User: I have a nanobody design against a peptidylprolyl isomerase. How does it sit on the target?

Target sequence: MKLTYILLICAFVAASAASDPKVKIGIKKRVENCTRKAKGGDLVHVHYRGALQDGTEFDSSYSRGTPFSFTLGARQVIKGWDQGILGMCEGEQRKLTIPPELGYGASGAGGGKIPPNAVLVFDTELVKIEPRSGSEEL

Starting nanobody: DVQLVESGGGLVQPGGSLRLSCAASESFSIMDLMAWYRQGPGEQRELVAVISSGGYTNYADSVKGRFTISRDNAKNMVYLLMSNLRPEDTAVYYCNRFEHGPWGQGTQVTVSS

This is the structural model for those sequences.
Amino acid sequence: MKLTYILLICAFVAASAASDPKVKIGIKKRVENCTRKAKGGDLVHVHYRGALQDGTEFDSSYSRGTPFSFTLGARQVIKGWDQGILGMCEGEQRKLTIPPELGYGASGAGGGKIPPNAVLVFDTELVKIEPRSGSEEL
Amino acid sequence: DVQLVESGGGLVQPGGSLRLSCAASESFSIMDLMAWYRQGPGEQRELVAVISSGGYTNYADSVKGRFTISRDNAKNMVYLLMSNLRPEDTAVYYCNRFEHGPWGQGTQVTVSS
């Protein structure tokens, strides 16, 4: 019967999905009339607060008063950010829960601020999107 | 505000190597994306290389395979190892956070025979 094969495929897919690292995205603030969403290649400006799973903050752009800027989808940030910022509207806020495989992995970071194999929790706010066109010269 | 001081420039022959250093006055933020830029005579400042705190790097096509950006977060340092230098690499080199001003004085690299 083909049903047993289908059940095995579903079980394999479920186990594979449970083992595949994915950023967990929670929407904290939606934007109703979003006309532009962040896409790969955009220069994006993001405010963030980063914490360990226990709530210990390790970094914040708010304390510096200046958004953090990077080119989306260009591997300039951890994989969880490239995944989690994709599709945000200007003014949108997201909570990103990032497994270590999409963060800093077994190596950690920040001189011990991020320990090995840490799950990261980021509050993010997309402040501005600049379409790609040589913006680094500004 | 973090103060950044570039050093290590000089006169070198084509095919030579130099290692630029960038010293920061305070610890880098965990998310700081650090970059080297350069500005040649009569040219606009251009991005050369970028490095994340986690060690991910990106390079301008003109320097890919010849330049290596690195960082030492414990010493608050960013480096640019430049190899197989060409006359067109002649420029003032600047270190900064990506898409951030203001700029330091830079360090002059001159490649000539």
């Amino acid at each position: 019967m083909k049903l047993t094969y289908i059940l095995l495929i579903c079980a394999f897919v479920a186990a594979s999905a449970a083992s595949d690292p994915k950023v967990k995205i929670g929407i904290k603030k939606r934007v109703e009339n979003c006309t532009r969403k962040a896409k790969g290649g955009d220069l994006v400006h993001v405010h963030y607060r980063g914490a360990l799973q226990d709530g210990t903050e390790f970094d914040s752009s708010y304390s510096r008063g200046t958004p953090f800027s990077f080119t989306l989808g260009a591997r300039q940030v951890i994989k969880g950010w490239d995944q989690g910022i994709l599709g945000m509207c200007e003014g949108e806020q997201r909570k990103l829960t990032i497994p270590p495989e999409l963060g800093y992995g077994a190596s950690g970071a920040g001189g011990g601020k991020i320990p090995p194999n840490a799950v990261l929790v980021f509050d993010t706010e997309l402040v501005k999107i600049e379409p790609r066109s040589g913006s680094e010269e500004l | 505000d973090v103060q950044l001081v570039e050093s290590g420039g000089g006169l070198v022959q084509p095919g030579g190597s130099l290692r630029l250093s960038c010293a920061a006055s305070e610890s880098f933020s965990i998310m700081d994306l650090m970059a080297w830029y350069r500005q040649g005579p009569g040219e606009q400042r251009e991005l050369v290389a970028v490095i994340s705190s986690g060690g991910y790097t990106n390079y301008a096509d003109s320097v890919k395979g010849r330049f290596t950006i690195s960082r030492d977060n414990a010493k608050n340092m960013v480096y640019l190892l430049m190899s197989n230098l060409r006359p067109e690499d002649t420029a003032v080199y600047y270190c900064n956070r990506f898409e951030h001003g203001p700029w330091g004085q830079g360090t002059q690299v001159t490649v000539s025979s």

Expert: Residues are numbered sequentially along each chain, not by an antibody scheme. Every structure and every verdict on binding here is computed, not measured.

In the binder's CDR1, M31 sits among target Y48, W81 and F122, and its backbone hydrogen-bonds to target D59. Binder I30 lies against target F58, D59, A109, G110 and I114, while binder L33 meets target F68, F70 and Q76. In CDR2, Y56 rests on target R75. In CDR3, F98 covers target L43, S69 and F70, and binder R97 lies near another positive charge, target R64.

User: What happens with L33→I/Y59→H?

Expert: Binder L33 touches target F68, F70 and Q76, while binder Y59 has no consistent partner. The pair is predicted to boost binding greatly, so this mutant becomes the parent, the design on which further mutations are made.

I33 keeps the same neighbours, and H59 only grazes target L138. Binder S52 now meets target Q76, binder I30 trades target D59 and A109 for K113, and binder M31 loses its backbone hydrogen bond. Isoleucine branches closer to the backbone than leucine and may seat CDR1 differently, but neither mutation can be credited alone.

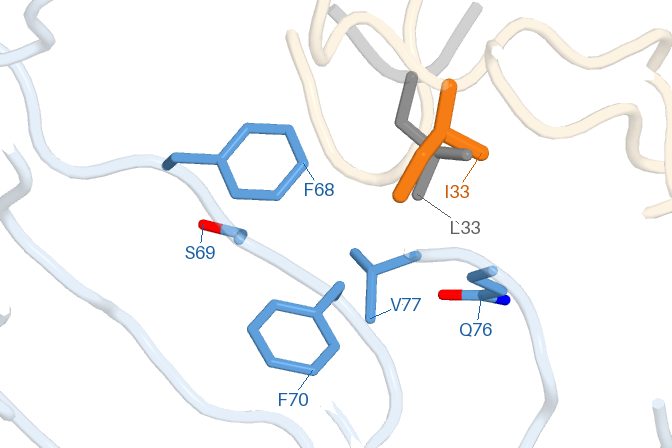
Binder L33→I beside target F68, F70 and Q76, with the old side chain gray, the new one orange and target residues blue. In every panel, a dashed line is a polar contact in that particular model; the description keeps to bonds found in a majority of the models.

User: What about S52→E?

Expert: In the parent, this CDR2 serine lies against target Q76. Predicted binding is far weaker with glutamate, and the mutant cannot be placed reliably on the target. A longer, charged side chain may be hard to fit, and costly to strip of water, where serine sat.

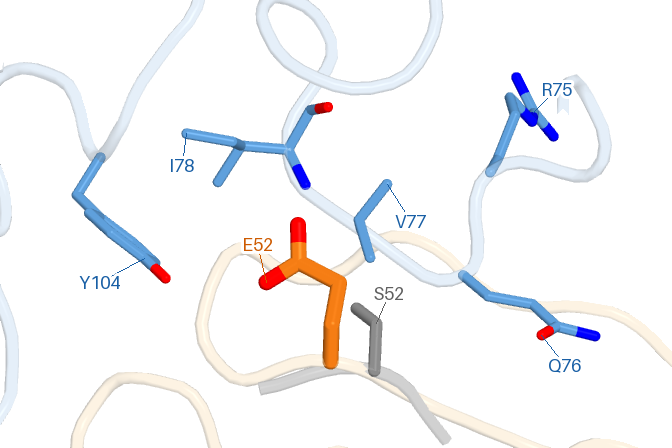
Binder S52→E near target R75, Q76 and V77.

User: How does M31→W fare?

Expert: Binder M31 now occupies a largely aromatic pocket formed by target Y48, F68, V77 and W81. The tryptophan mutant is a much poorer predicted binder. No dependable pose emerges, but the rigid double ring is plausibly too bulky for a space that flexible methionine can thread into.

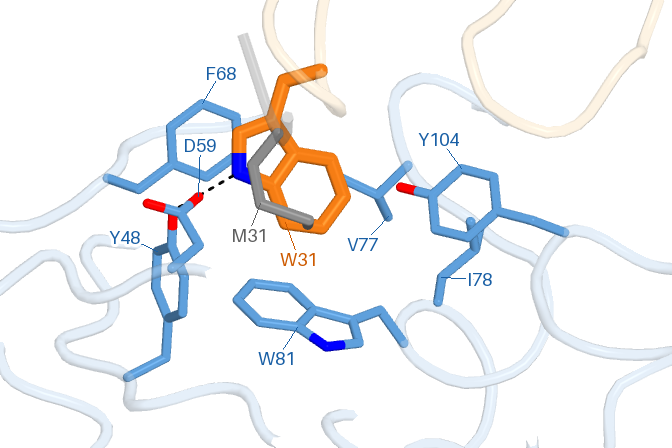
Binder M31→W among target Y48, F68, V77 and W81.

User: And a smaller residue there, M31→V?

Expert: This replaces the same methionine between target Y48, F68, V77 and W81. It is predicted to be strongly deleterious, and the binding mode becomes uncertain. Valine is short and branched, so it probably cannot reach as deep. Hydrophobicity alone does not seem to satisfy this pocket.

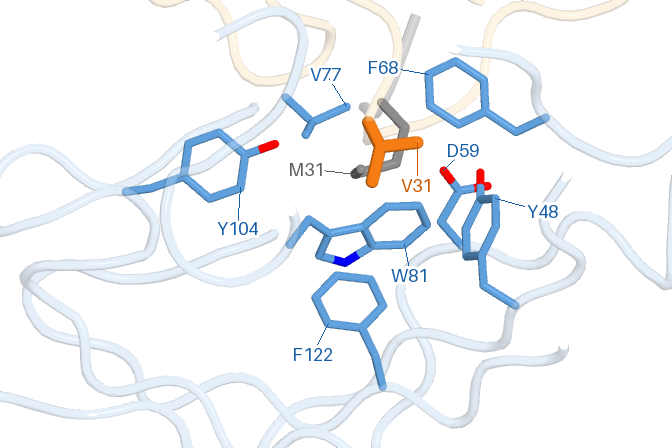
Binder M31→V with target Y48, F68, W81 and F122.

User: What does Y56→W do?

Expert: Binder Y56 leans on target R75, a common pairing of aromatic ring and arginine. The modelled interface deteriorates sharply, leaving no trustworthy pose. Tryptophan can also pair with arginine, so that contact does not explain the result, though the larger ring or the lost hydroxyl might.

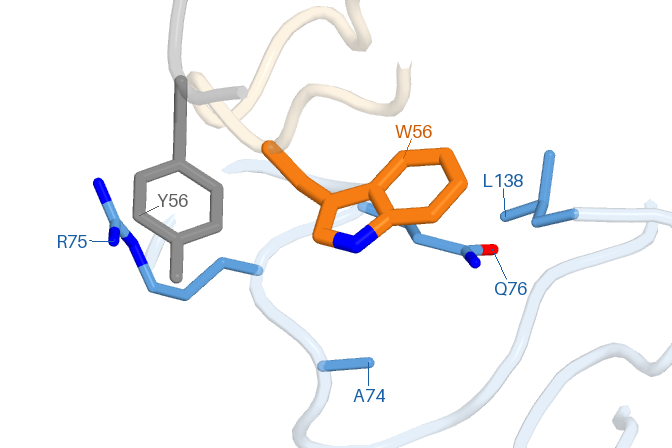
Binder Y56→W beside target A74, R75 and Q76.

User: How about M31→F/Y56→R?

Expert: Binder M31 contacts target Y48, F68, V77 and W81, and binder Y56 contacts target R75. Together the mutations are predicted to diminish binding greatly, and the nanobody has no clear placement. Phenylalanine may be too rigid for the pocket, and arginine may repel target R75, but their effects cannot be separated.

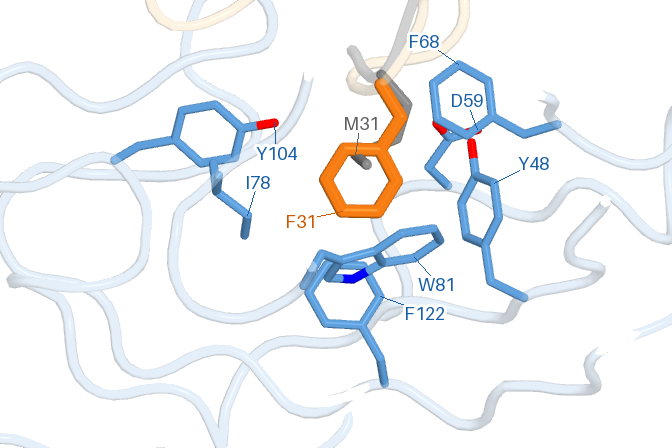
Binder M31→F among target Y48, F68, W81 and F122.

User: What is the prediction for S52→Q?

Expert: The serine being replaced touches target Q76. With glutamine, predicted binding is much weaker and the pose is unresolved. Since neutral glutamine fares as glutamate did, size is a likelier problem than charge.

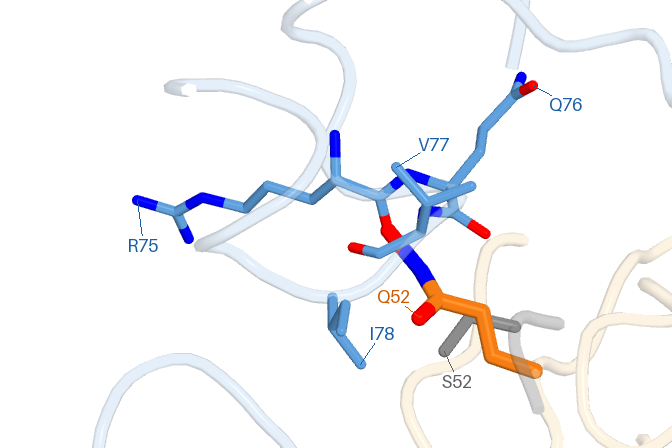
Binder S52→Q near target R75, Q76 and V77.

User: Turning to CDR3, what about F98→W?

Expert: In the parent, binder F98 sits against target F70 and Q76. Tryptophan is predicted to be highly deleterious. There is no reliable complex to inspect, but the larger ring may not fit the space beside target F70.

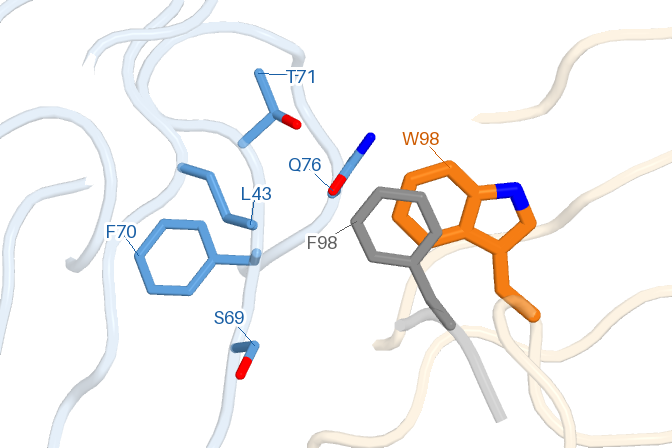
Binder F98→W next to target L43, F70 and Q76.

User: And F98→L?

Expert: This removes the ring that meets target F70 and Q76. The mutant is a far poorer predicted binder.

L98 finds no lasting contact, and the nanobody shifts. Binder I33 loses target F70, and binder I30 loses target G110 and K113. New hydrogen bonds, from binder S52 and N73 to the backbones of target R75 and G110 respectively, do not compensate. The phenyl ring seems to have the size and shape to hold the nanobody's orientation.

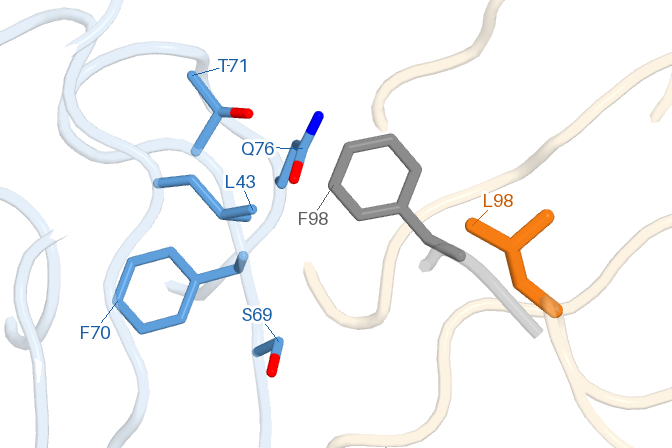
Binder F98→L next to target L43, F70 and Q76.

User: What comes of Y56→T?

Expert: The binder's tyrosine lies along target R75. Threonine is predicted to diminish binding, though less severely than tryptophan did, and the parent stays. T56 only brushes R75, which suggests that a hydroxyl on a short side chain cannot replace the ring's reach and flat surface.

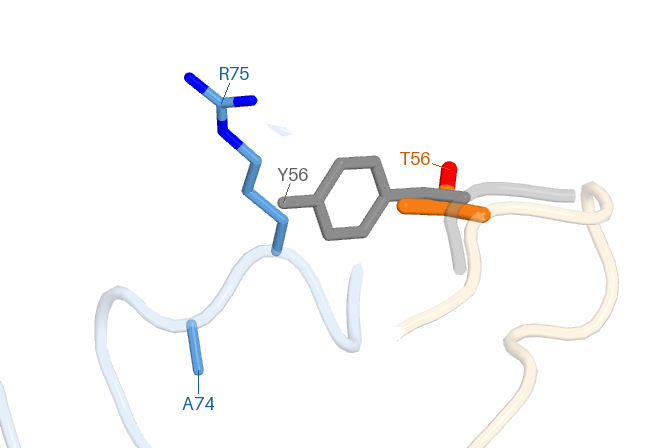
Binder Y56→T beside target A74 and R75.

User: How does I30→V compare with the parent?

Expert: Binder I30 touches target F58, Y104, G110, K113 and I114. The modelled interface improves with valine, and this mutant becomes the parent.

V30 keeps target F58 and I114, picks up D59, and gives up G110 and K113. Its backbone now hydrogen-bonds to target Y104. Trimming one carbon may let the loop settle where that bond can form while preserving hydrophobic contact.

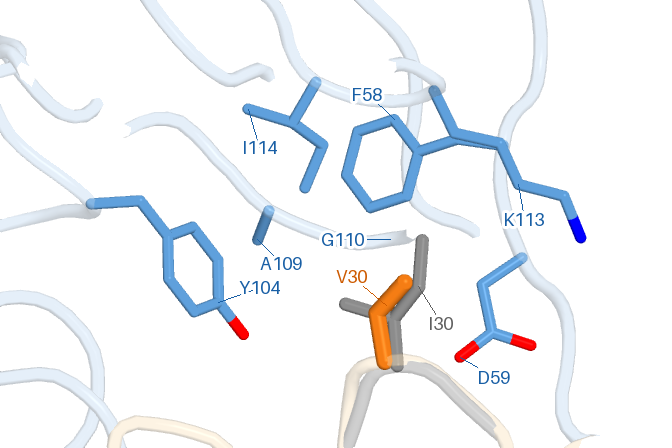
Binder I30→V among target F58, D59, Y104 and I114.

User: What about M31→Y on this parent?

Expert: Here binder M31 is surrounded by target Y48, F68, V77, W81 and F122. Predicted binding is far weaker with tyrosine, and no convincing pose is found. A stiff ring with a polar tip probably suits this pocket less than methionine's slender, adaptable chain.

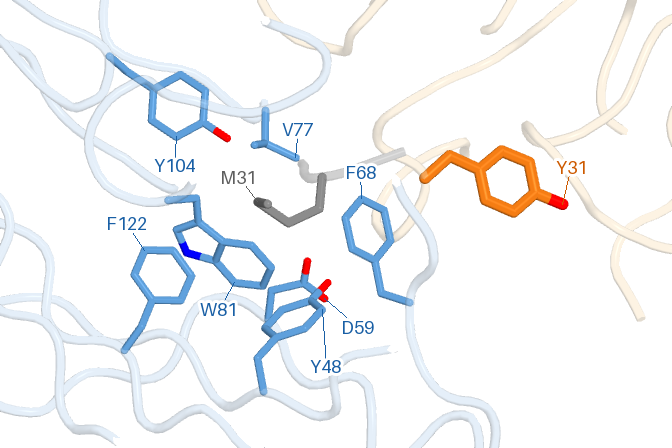
Binder M31→Y overlaid on the parent's pose, with target Y48, F68, W81 and F122.

User: What does S53→A do?

Expert: Binder S53, in CDR2, makes only glancing contact with target Y104. Alanine is predicted to be beneficial and is carried into the new parent.

A53 has no persistent target partner, while binder V30 gains contact with target A109. Direct contacts at position 53 do not explain the gain. Removing the hydroxyl may help indirectly, by letting the neighbouring loop adjust.

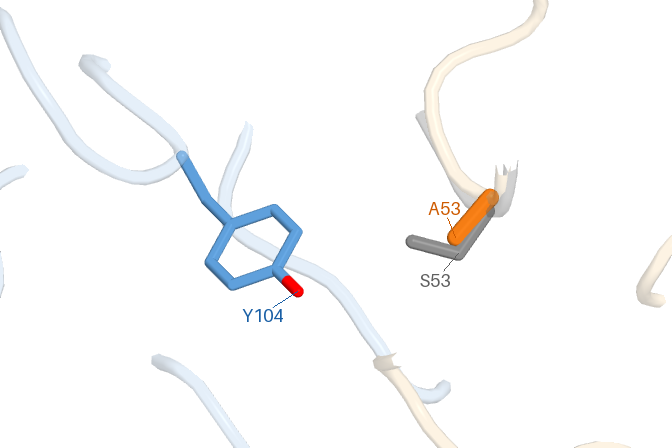
Binder S53→A near target Y104.

User: How does I33→L/F98→N turn out?

Expert: Binder I33 meets target F68, F70 and Q76, and binder F98 meets target L43, F70 and Q76. The modelled interface deteriorates greatly, and the nanobody's position becomes uncertain. Small, polar asparagine is probably a poor match for this hydrophobic patch, but the return to leucine may also contribute.

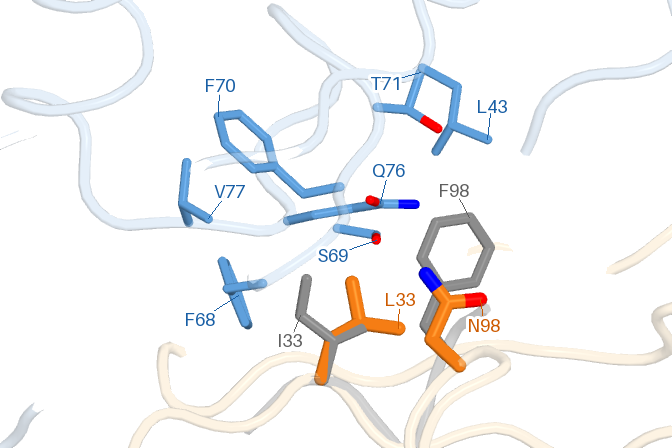
Binder I33→L/F98→N overlaid on the parent's pose, with target L43, F68, F70 and Q76.

User: And S52→Y/Y56→W?

Expert: Binder S52 rests on target Q76, and binder Y56 on target R75. This mutant is a much poorer predicted binder.

Y52 still touches target Q76, and W56 reaches both R75 and Q76, but the nanobody moves. It gains contacts, including a hydrogen bond from binder S29 to target Y48. Meanwhile binder I33 leaves target F70 and Q76, and binder L47 leaves target L138. The added bulk in CDR2 may lever the nanobody off those surfaces.

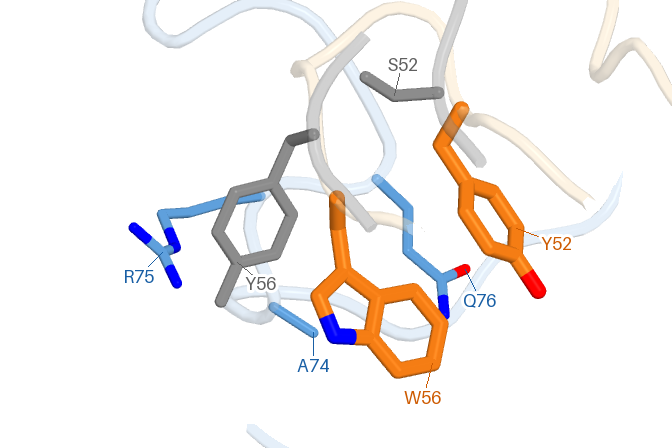
Binder S52→Y/Y56→W beside target A74, R75 and Q76.

User: Which design comes out best overall?

Expert: The one carrying I30→V/L33→I/S53→A/Y59→H. Its predicted binding is far stronger than that of the starting design, and its interface is modelled with confidence.

Final nanobody: DVQLVESGGGLVQPGGSLRLSCAASESFSVMDIMAWYRQGPGEQRELVAVISAGGYTNHADSVKGRFTISRDNAKNMVYLLMSNLRPEDTAVYYCNRFEHGPWGQGTQVTVSS

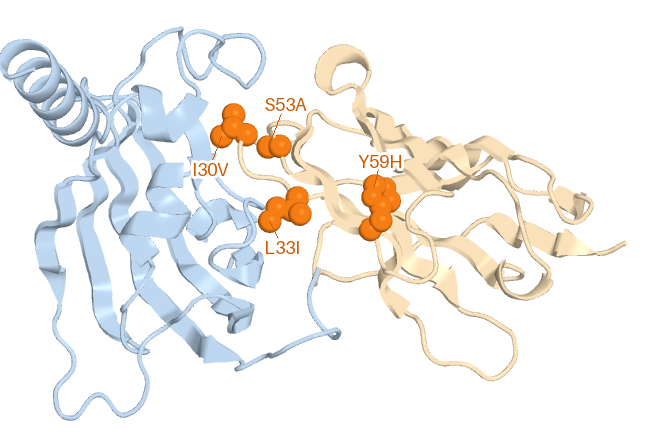
The whole final complex, with the target pale blue, the binder pale orange and the side chains that differ from the start as orange spheres.

User: What does this target want from a binder?

Expert: The predictions favor methionine at binder position 31, in the pocket of target Y48, F68, V77, W81 and F122. Beside it they favor a compact valine at 30, lying against target F58, A109 and I114 with its backbone bonded to Y104. The patch around target F70 and Q76 is best served by binder F98 and I33, although isoleucine's advantage appears only together with binder H59.

In CDR2, the predictions favor tyrosine at 56 against target R75, a small serine at 52 against target Q76, and alanine at 53. They argue against rings or a short branched chain at 31, longer side chains at 52, and either enlarging or removing the rings at 56 and 98. Overall, they favor keeping binder M31, Y56 and F98 and making small adjustments around them.